# Mutating an antibody Fv against Cas2

The target is the bacterial CRISPR-associated protein Cas2.

Target sequence: MALYFLSYDLRNNRDYQKLYDELKSFGAIQVLESTWCFKRVNTSIAALRDYFKGFIDKDDGLLIDESVGWATYNSNNTPNNLP

Starting Fv, with VH and VL each numbered sequentially: VH: QVQLQQSGPRLVRPSQTLSLTCAISGDSITSDLLAWSWIRQSPSRGLEWLGRTYYRVNWINDYAVSVKSRITVNPDTSRNQFTLQLNSVTPEDTALYYCARQGGSSEPFSFAYWGQGTLVTVSS VL: QSALTQPASVSGSPGQSITISCTGTSSDIGGSDDVSWYQQHPDKAPKVLLYDNDKRASGVSSRFSGSKSGNTASLTISGLQAEDQADYHCSSRATGRQWVFGGGTKLTVL

Predicted starting complex, target first:
Amino acid sequence: MALYFLSYDLRNNRDYQKLYDELKSFGAIQVLESTWCFKRVNTSIAALRDYFKGFIDKDDGLLIDESVGWATYNSNNTPNNLP
Amino acid sequence: QVQLQQSGPRLVRPSQTLSLTCAISGDSITSDLLAWSWIRQSPSRGLEWLGRTYYRVNWINDYAVSVKSRITVNPDTSRNQFTLQLNSVTPEDTALYYCARQGGSSEPFSFAYWGQGTLVTVSS
Amino acid sequence: QSALTQPASVSGSPGQSITISCTGTSSDIGGSDDVSWYQQHPDKAPKVLLYDNDKRASGVSSRFSGSKSGNTASLTISGLQAEDQADYHCSSRATGRQWVFGGGTKLTVL
């Protein structure tokens, strides 16, 4: 089980509910306003990037990190609360 | 190589439940970032997505609005297969039914792998 | 009726280009870049040609290309060949985790 962070820049005035719904289906929790975290097995950062780019517009930004460690300050949540 | 093999009855009476099975080889039903769909085809409606099952944190189902009250798609991890159950069928449910793997390494939504198709007739 | 509108049939001569349209709404084609195109020969399952509006699936000839403008997607087949005679289906992701298809287009090569 590896820990991933997903961060985005949403650059259009669109309904992005499909992205939020999909992150919730991963059991993801929102750490910062534009940053979520989740745990997965048997995947890669490239596979996660290619998957989640289907939920944003072509000119939006997306970053996938596999975490080796984390620290937070005054965040909405932390990875300790992942299921 | 990935293959999807369908089985199930080809004749179903009105008001009964249509049940089909899709067995997967060359892949796992729990493979990440994929979904396992049922799609049907009729002369009057063309291709019609019915629903899917997939594993993320737990098993999730998405169902087409038109059949949501009557459909169940169930995974069977021990047999590496998934099933379609469509309740209370009418002659309008007569169609060629396909299972399909949804998604892949570089895209999440297209249907690149299909079963062989099962023509199901709903009649008295 | 199908959720997406395609012409019932189109025809062309070998070597020509043809275009098949697929029209939806802002809730499907207009809302995302998730249009796919499928080729279906008689008695065969559909075969994916394009995904993400304009990306070719592995092994698909560059004669097949796609585009989208607003609520309408298009499949263009250039250098038409006899083997291209088939049914062509468009599909799109729709809001609410739905997937919708067009009614299909029969391409005849004359």

All structures and effects described here come from computation, not from experiment.

## The VH loops around target R40

Trial 1 is VH R56->D, in CDR-H2. Predicted affinity for the target after this mutation is greatly reduced. In the starting design, the arginine forms a salt bridge with target E22, lies against S25 and F26, and hydrogen bonds to Y51. It also makes a backbone hydrogen bond to target R40, although the two positive charges sit close together.

The aspartate variant has no reliable pose, so any explanation rests on the old contacts. Aspartate is probably too short to cover the same surface, and it brings a negative charge toward target E22. The starting design remains the baseline, the best design so far and the one each new mutation is made on.

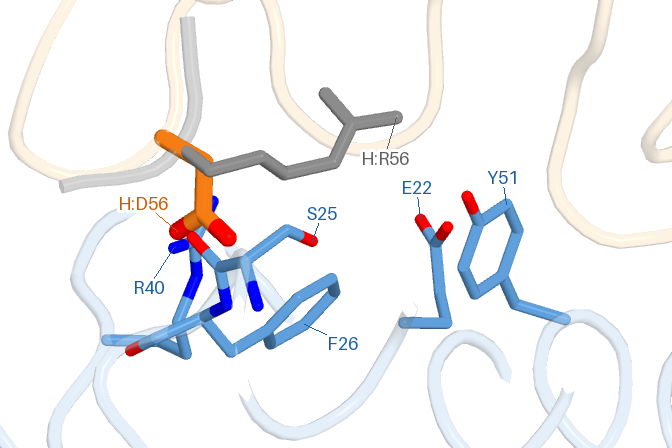
VH R56->D laid onto the earlier design's pose near target E22, S25, F26, R40 and Y51, with the old side chain in gray, the new one in orange and target residues in blue. In every panel, a dashed line is a polar contact in that particular model; only those that persist from model to model count as bonds in the text.

Trial 2 is VH D32->L, in CDR-H1. Against the baseline, it likely loses on binding by a wide margin. The aspartate makes a salt bridge with target R40, and with leucine in its place the Fv cannot be placed with confidence. Leucine has a similar branched shape but no charge, which suggests that the charge pairing is what matters here. VH D32 stays.

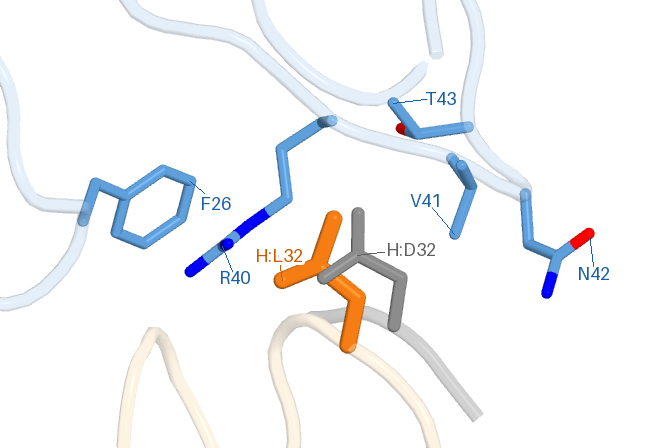
VH D32->L beside target F26, R40, V41, N42 and T43.

## CDR-L3 at target K18

Trial 3 is VL R93->N. With this mutation, the binder is expected to bind less tightly. The arginine rests against target K18, a helix residue, even though both are positively charged. Asparagine removes that repulsion, but it is also much shorter, and the variant gives no trustworthy pose. The lost packing may outweigh any electrostatic relief.

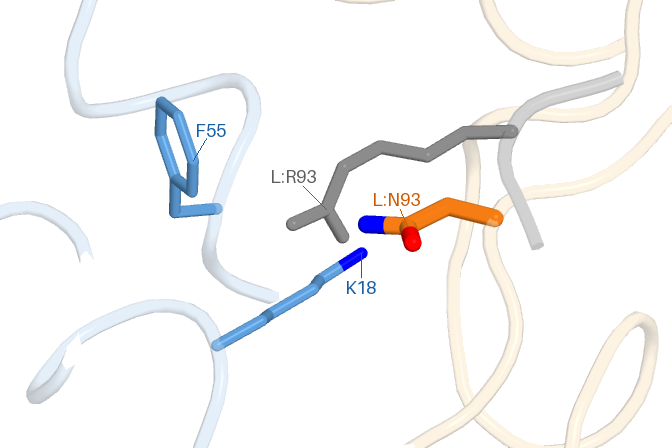
VL R93->N with target K18 and F55.

Trial 4 is VL R93->L, at the same position. Modelled affinity after the change is reduced. Leucine could in principle lie along the hydrocarbon part of target K18, but the bound arrangement is too uncertain to show it. Taken with the asparagine result, this suggests that removing the positive charge is not enough, whether the replacement is polar or aliphatic. The baseline keeps VL R93.

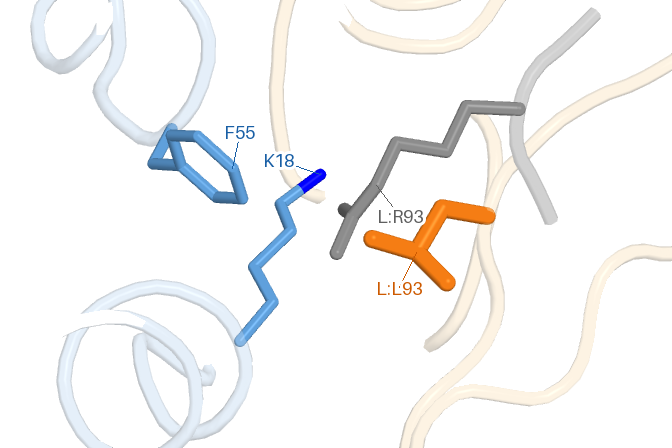
VL R93->L with target K18 and F55.

## CDR-H1 and CDR-L1

Trial 5 is VH L33->A, in CDR-H1. It likely loses to the baseline on binding. The leucine sits against target F26 and Y51, aromatic residues on helices that together offer a hydrophobic patch. No dependable pose emerges for alanine. Its lone methyl group probably cannot reach these rings and leaves the patch poorly covered, and the mutation is dropped.

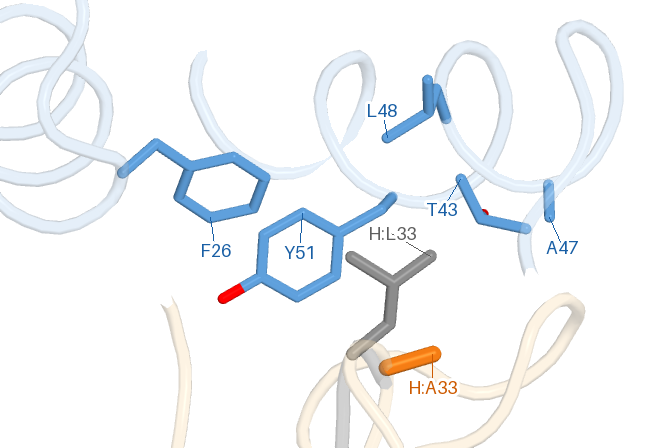
VH L33->A laid onto the earlier design's pose, with target F26, T43, A47, L48 and Y51.

Trial 6 is VL D33->G, in CDR-L1. With glycine here, the binder is expected to bind far less tightly. The aspartate has no consistent contact with the target in the baseline, and the variant has no reliable pose, so the contacts do not explain the result. Glycine might loosen the loop, or the negative charge might matter near basic target residues. VL D33 stays.

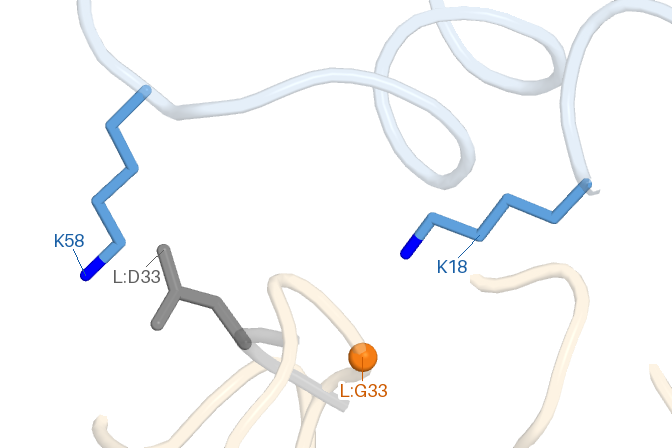
VL D33->G laid onto the earlier design's pose, with target K18 and K58.

Trial 7 is VH L33->F. Predicted affinity after this mutation is improved. Phenylalanine keeps the leucine's contacts with target F26 and Y51 and also reaches A47. A larger, flat ring plausibly fills this aromatic patch more completely.

Contacts shift elsewhere too. VH S106 gains a hydrogen bond to the backbone of target D50, VL D33 gains a salt bridge with target R14, and VH P108 loses its contact with target Y51. Some of the benefit may therefore come from the Fv settling differently. VH F33 enters the baseline.

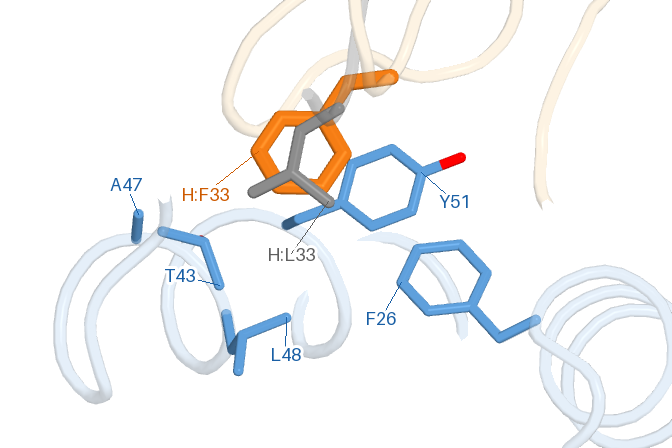
VH L33->F among target F26, T43, A47, L48 and Y51.

## CDR-H2 and CDR-H3 on the target helices

Trial 8 is VH R56->W. Against the new baseline, it likely loses heavily on binding. Here the arginine still pairs with target E22, lies on S25 and F26, and hydrogen bonds to Y51. Tryptophan offers plenty of surface, but it is rigid and uncharged, and its pose is unresolved. Since both a small acid and a large aromatic fare badly, the site appears to favor arginine's combination of reach, flexibility and positive charge. VH R56 stays.

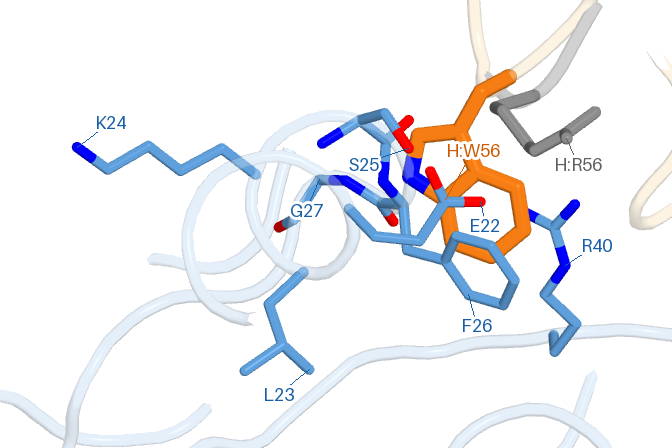
VH R56->W laid onto the earlier design's pose, with target E22 through G27 and R40.

Trial 9 is VH F109->I, in CDR-H3. With isoleucine, the binder is expected to bind much less tightly. The baseline phenylalanine presses against target K18 and F55, whereas the variant cannot be positioned reliably. Isoleucine is also hydrophobic, so the likely problem is shape: a shorter, branched side chain may not span the gap between the lysine and the target's ring. VH F109 stays.

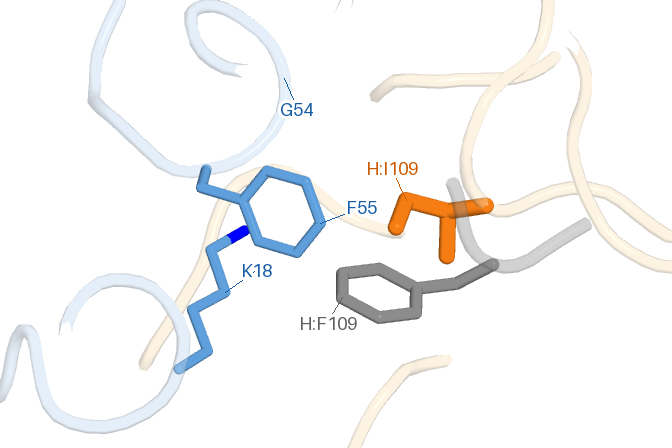
VH F109->I with target K18, G54 and F55.

## The surfaces around target K18 and F26

Trial 10 is VL R93->Y. Computed affinity after this mutation is improved. Tyrosine lies against target K18, as the arginine does, and no new contact appears to account for the gain. One reading is that the position needs a long side chain with a broad, flat group, which arginine and tyrosine have and asparagine and leucine lack. Tyrosine would supply that surface without setting a positive charge beside the lysine. VL Y93 joins VH F33 in the baseline.

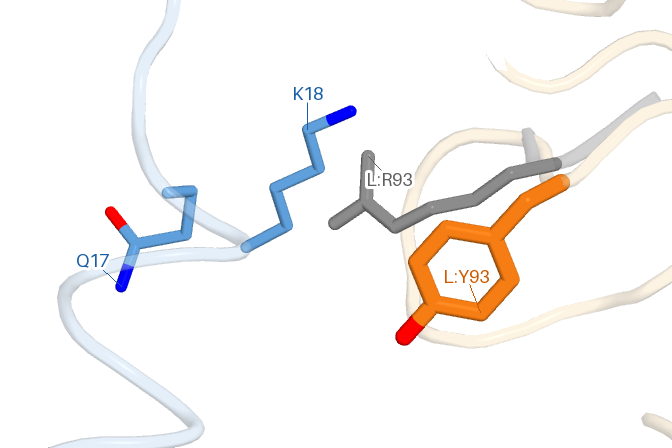
VL R93->Y with target Q17 and K18.

Trial 11 is VH F33->I. Set against the baseline, it likely loses a great deal of binding strength. In the current model, the phenylalanine covers target F26, A47, L48 and Y51. The isoleucine variant yields no convincing pose. Isoleucine branches next to the backbone and reaches less far, so it probably fits this broad patch poorly despite being hydrophobic. The mutation is not kept.

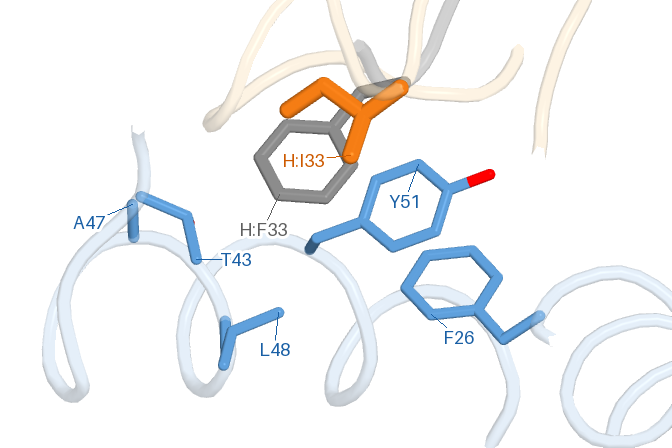
VH F33->I among target F26, T43, A47, L48 and Y51.

Trial 12 is VL S32->H, in CDR-L1. With histidine, the binder is expected to bind more tightly. Serine only grazes target R14, while histidine brushes R14, D15 and K18. Meanwhile the framework residue VL K68 comes close to target R14, a pairing of like charges that would not normally help. These light contacts do not clearly explain the gain, though the ring may fill some space at the edge of the interface. VL H32 is carried forward with VH F33 and VL Y93.

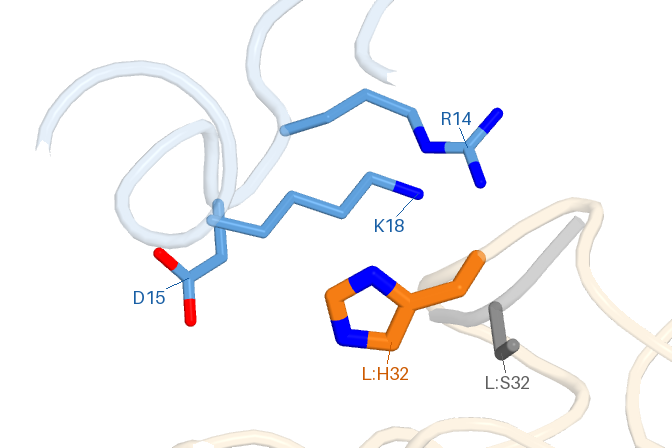
VL S32->H with target R14, D15 and K18.

Trial 13 is VH F33->L, which restores the starting residue. Predicted affinity after the reversion is reduced. Leucine holds on to target F26 and Y51 but gives up A47 and L48, and VH R56 loses its backbone hydrogen bond to target R40. This agrees with trial 7 and supports the idea that the ring's wider coverage matters, even with the VL mutations in place. VH F33 stays.

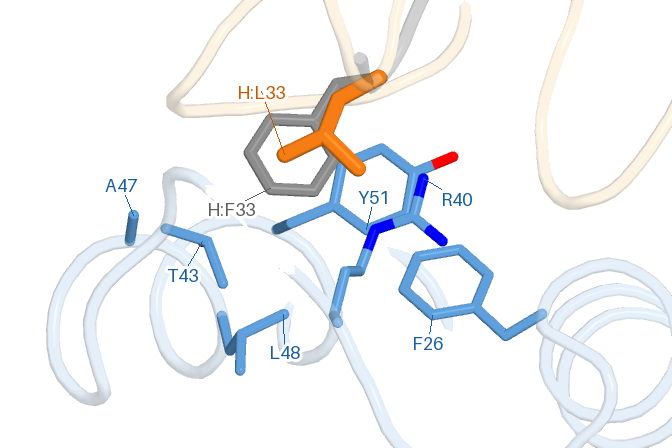
VH F33->L with target F26, R40, T43, A47, L48 and Y51.

Trial 14 is VL Y93->Q. Against the baseline, it likely loses on binding by a large margin. Where tyrosine lies against target K18, glutamine makes only glancing contact. Glutamine is neutral and fairly long, but its small amide seems a poor substitute for the ring. As with the earlier variants here, the surface presented to the lysine appears to count for more than neutrality alone. VL Y93 stays.

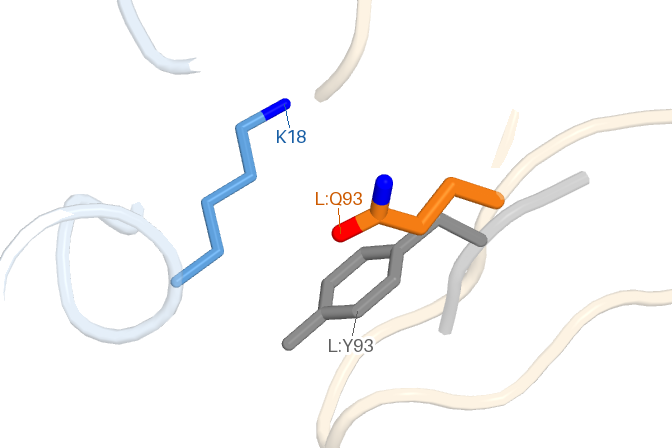
VL Y93->Q beside target K18.

## VH residues around the aromatic patch

Trial 15 is VH D32->E. With glutamate, the binder is expected to bind about as tightly as before. The salt bridge with target R40 survives, and the longer side chain adds a hydrogen bond to target T43. That bond brings no clear benefit, perhaps because a more flexible side chain costs more to hold in place. Alongside the leucine result, this points to negative charge as the main requirement. The baseline keeps VH D32.

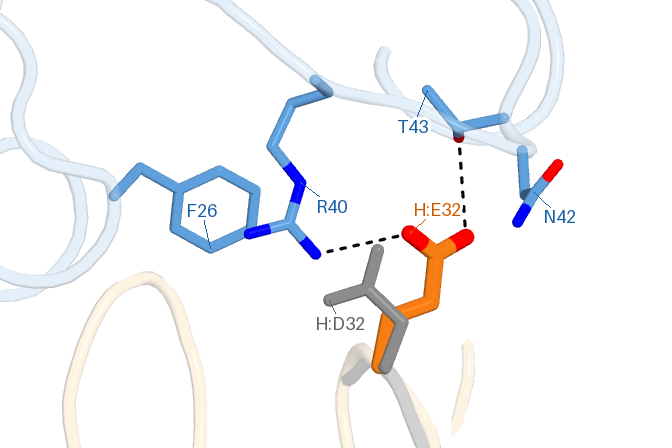
VH D32->E with target F26, R40, N42 and T43.

Trial 16 is VH P108->L, in CDR-H3. Modelled affinity after this mutation is reduced. Proline sits against target G54 and F55, and leucine keeps those contacts while adding Y51. However, the main-chain hydrogen bond between VH V57 and target S25 disappears. Proline may hold the loop in a useful shape, or the bulkier leucine may nudge the Fv out of position. VH P108 stays.

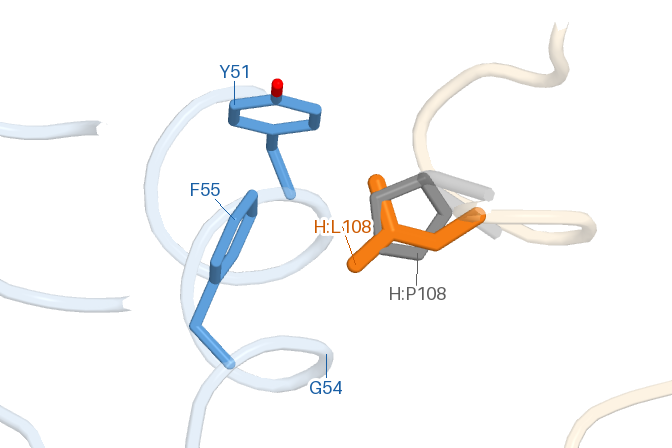
VH P108->L with target Y51, G54 and F55.

Trial 17 is VH V57->L, in CDR-H2. Against the baseline, it likely ties on binding. Both residues make the main-chain hydrogen bond with target S25, but the side chain trades a contact with target F26 for one with P83. The exchange seems roughly even, and the baseline is unchanged.

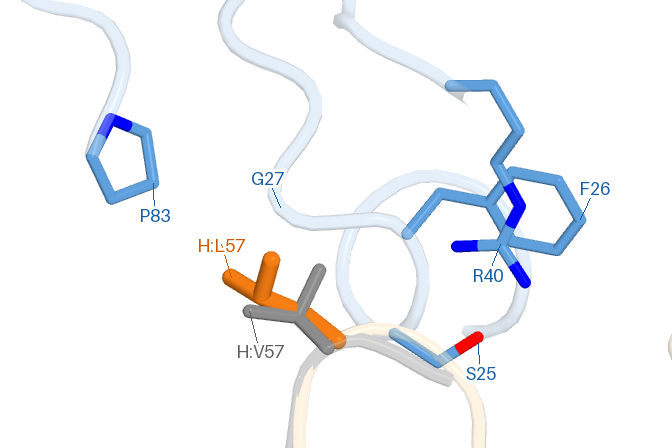
VH V57->L with target S25, F26, G27, R40 and P83.

Trial 18 is VH V57->T. With threonine, the binder is expected to bind roughly as tightly as the baseline. Threonine has nearly the shape of valine and preserves both the main-chain bond with target S25 and the contact with F26. Its hydroxyl adds a hydrogen bond to the S25 backbone, which may only repay the cost of leaving water. The main-chain bond common to all the residues tried here may matter more than the side chain. VH V57 stays.

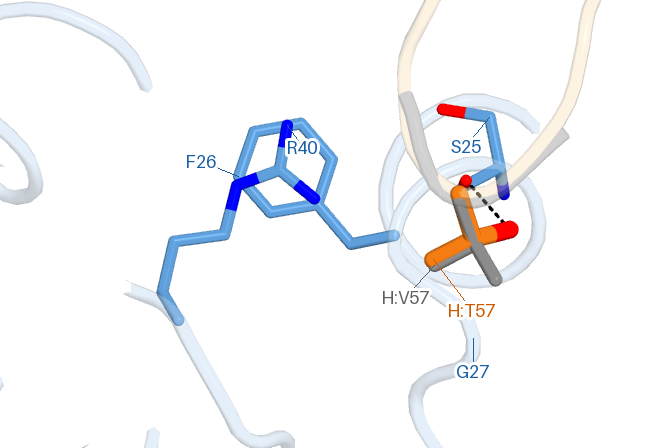
VH V57->T with target S25, F26, G27 and R40.

## The whole interface

The best design overall is the baseline from trial 12, carrying VH L33->F / VL S32->H / VL R93->Y. It is predicted to bind far better than the starting design, with moderate confidence in the modelled interface.

Final sequence: VH: QVQLQQSGPRLVRPSQTLSLTCAISGDSITSDFLAWSWIRQSPSRGLEWLGRTYYRVNWINDYAVSVKSRITVNPDTSRNQFTLQLNSVTPEDTALYYCARQGGSSEPFSFAYWGQGTLVTVSS VL: QSALTQPASVSGSPGQSITISCTGTSSDIGGHDDVSWYQQHPDKAPKVLLYDNDKRASGVSSRFSGSKSGNTASLTISGLQAEDQADYHCSSYATGRQWVFGGGTKLTVL

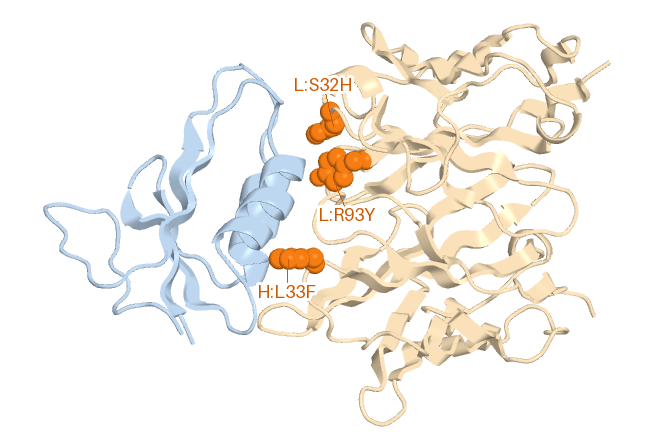
The whole final complex, with the target in pale blue, the binder in pale orange and the side chains that differ from the start as orange spheres.

The predictions favor aromatic side chains against the helices of Cas2. VH F33 covers target F26, A47, L48 and Y51, VH F109 spans target K18 and F55, and VL Y93 also lies against K18. Beside them, proline is preferred to leucine at VH 108, over target G54 and F55. Histidine is preferred to serine at VL 32, for less clear reasons.

Around this core, the predictions favor complementary charges: an acid at VH 32 for target R40, with aspartate and glutamate about equal, and arginine at VH 56 for target E22 and its neighbors. The final model also pairs VL D33 with target R14, VL D34 with target K18 and VL R97 with target D21, though no trial tests VL D34 or R97. VH 57 is more permissive, accepting valine, leucine or threonine while its backbone bonds to target S25.

The changes to avoid, according to the predictions, are replacing those aromatic rings with smaller aliphatic or amide side chains, removing the charge at VH 32 or VH 56, and putting glycine at VL 33. An added contact alone is a weak guide to predicted affinity, especially when a backbone hydrogen bond is lost elsewhere.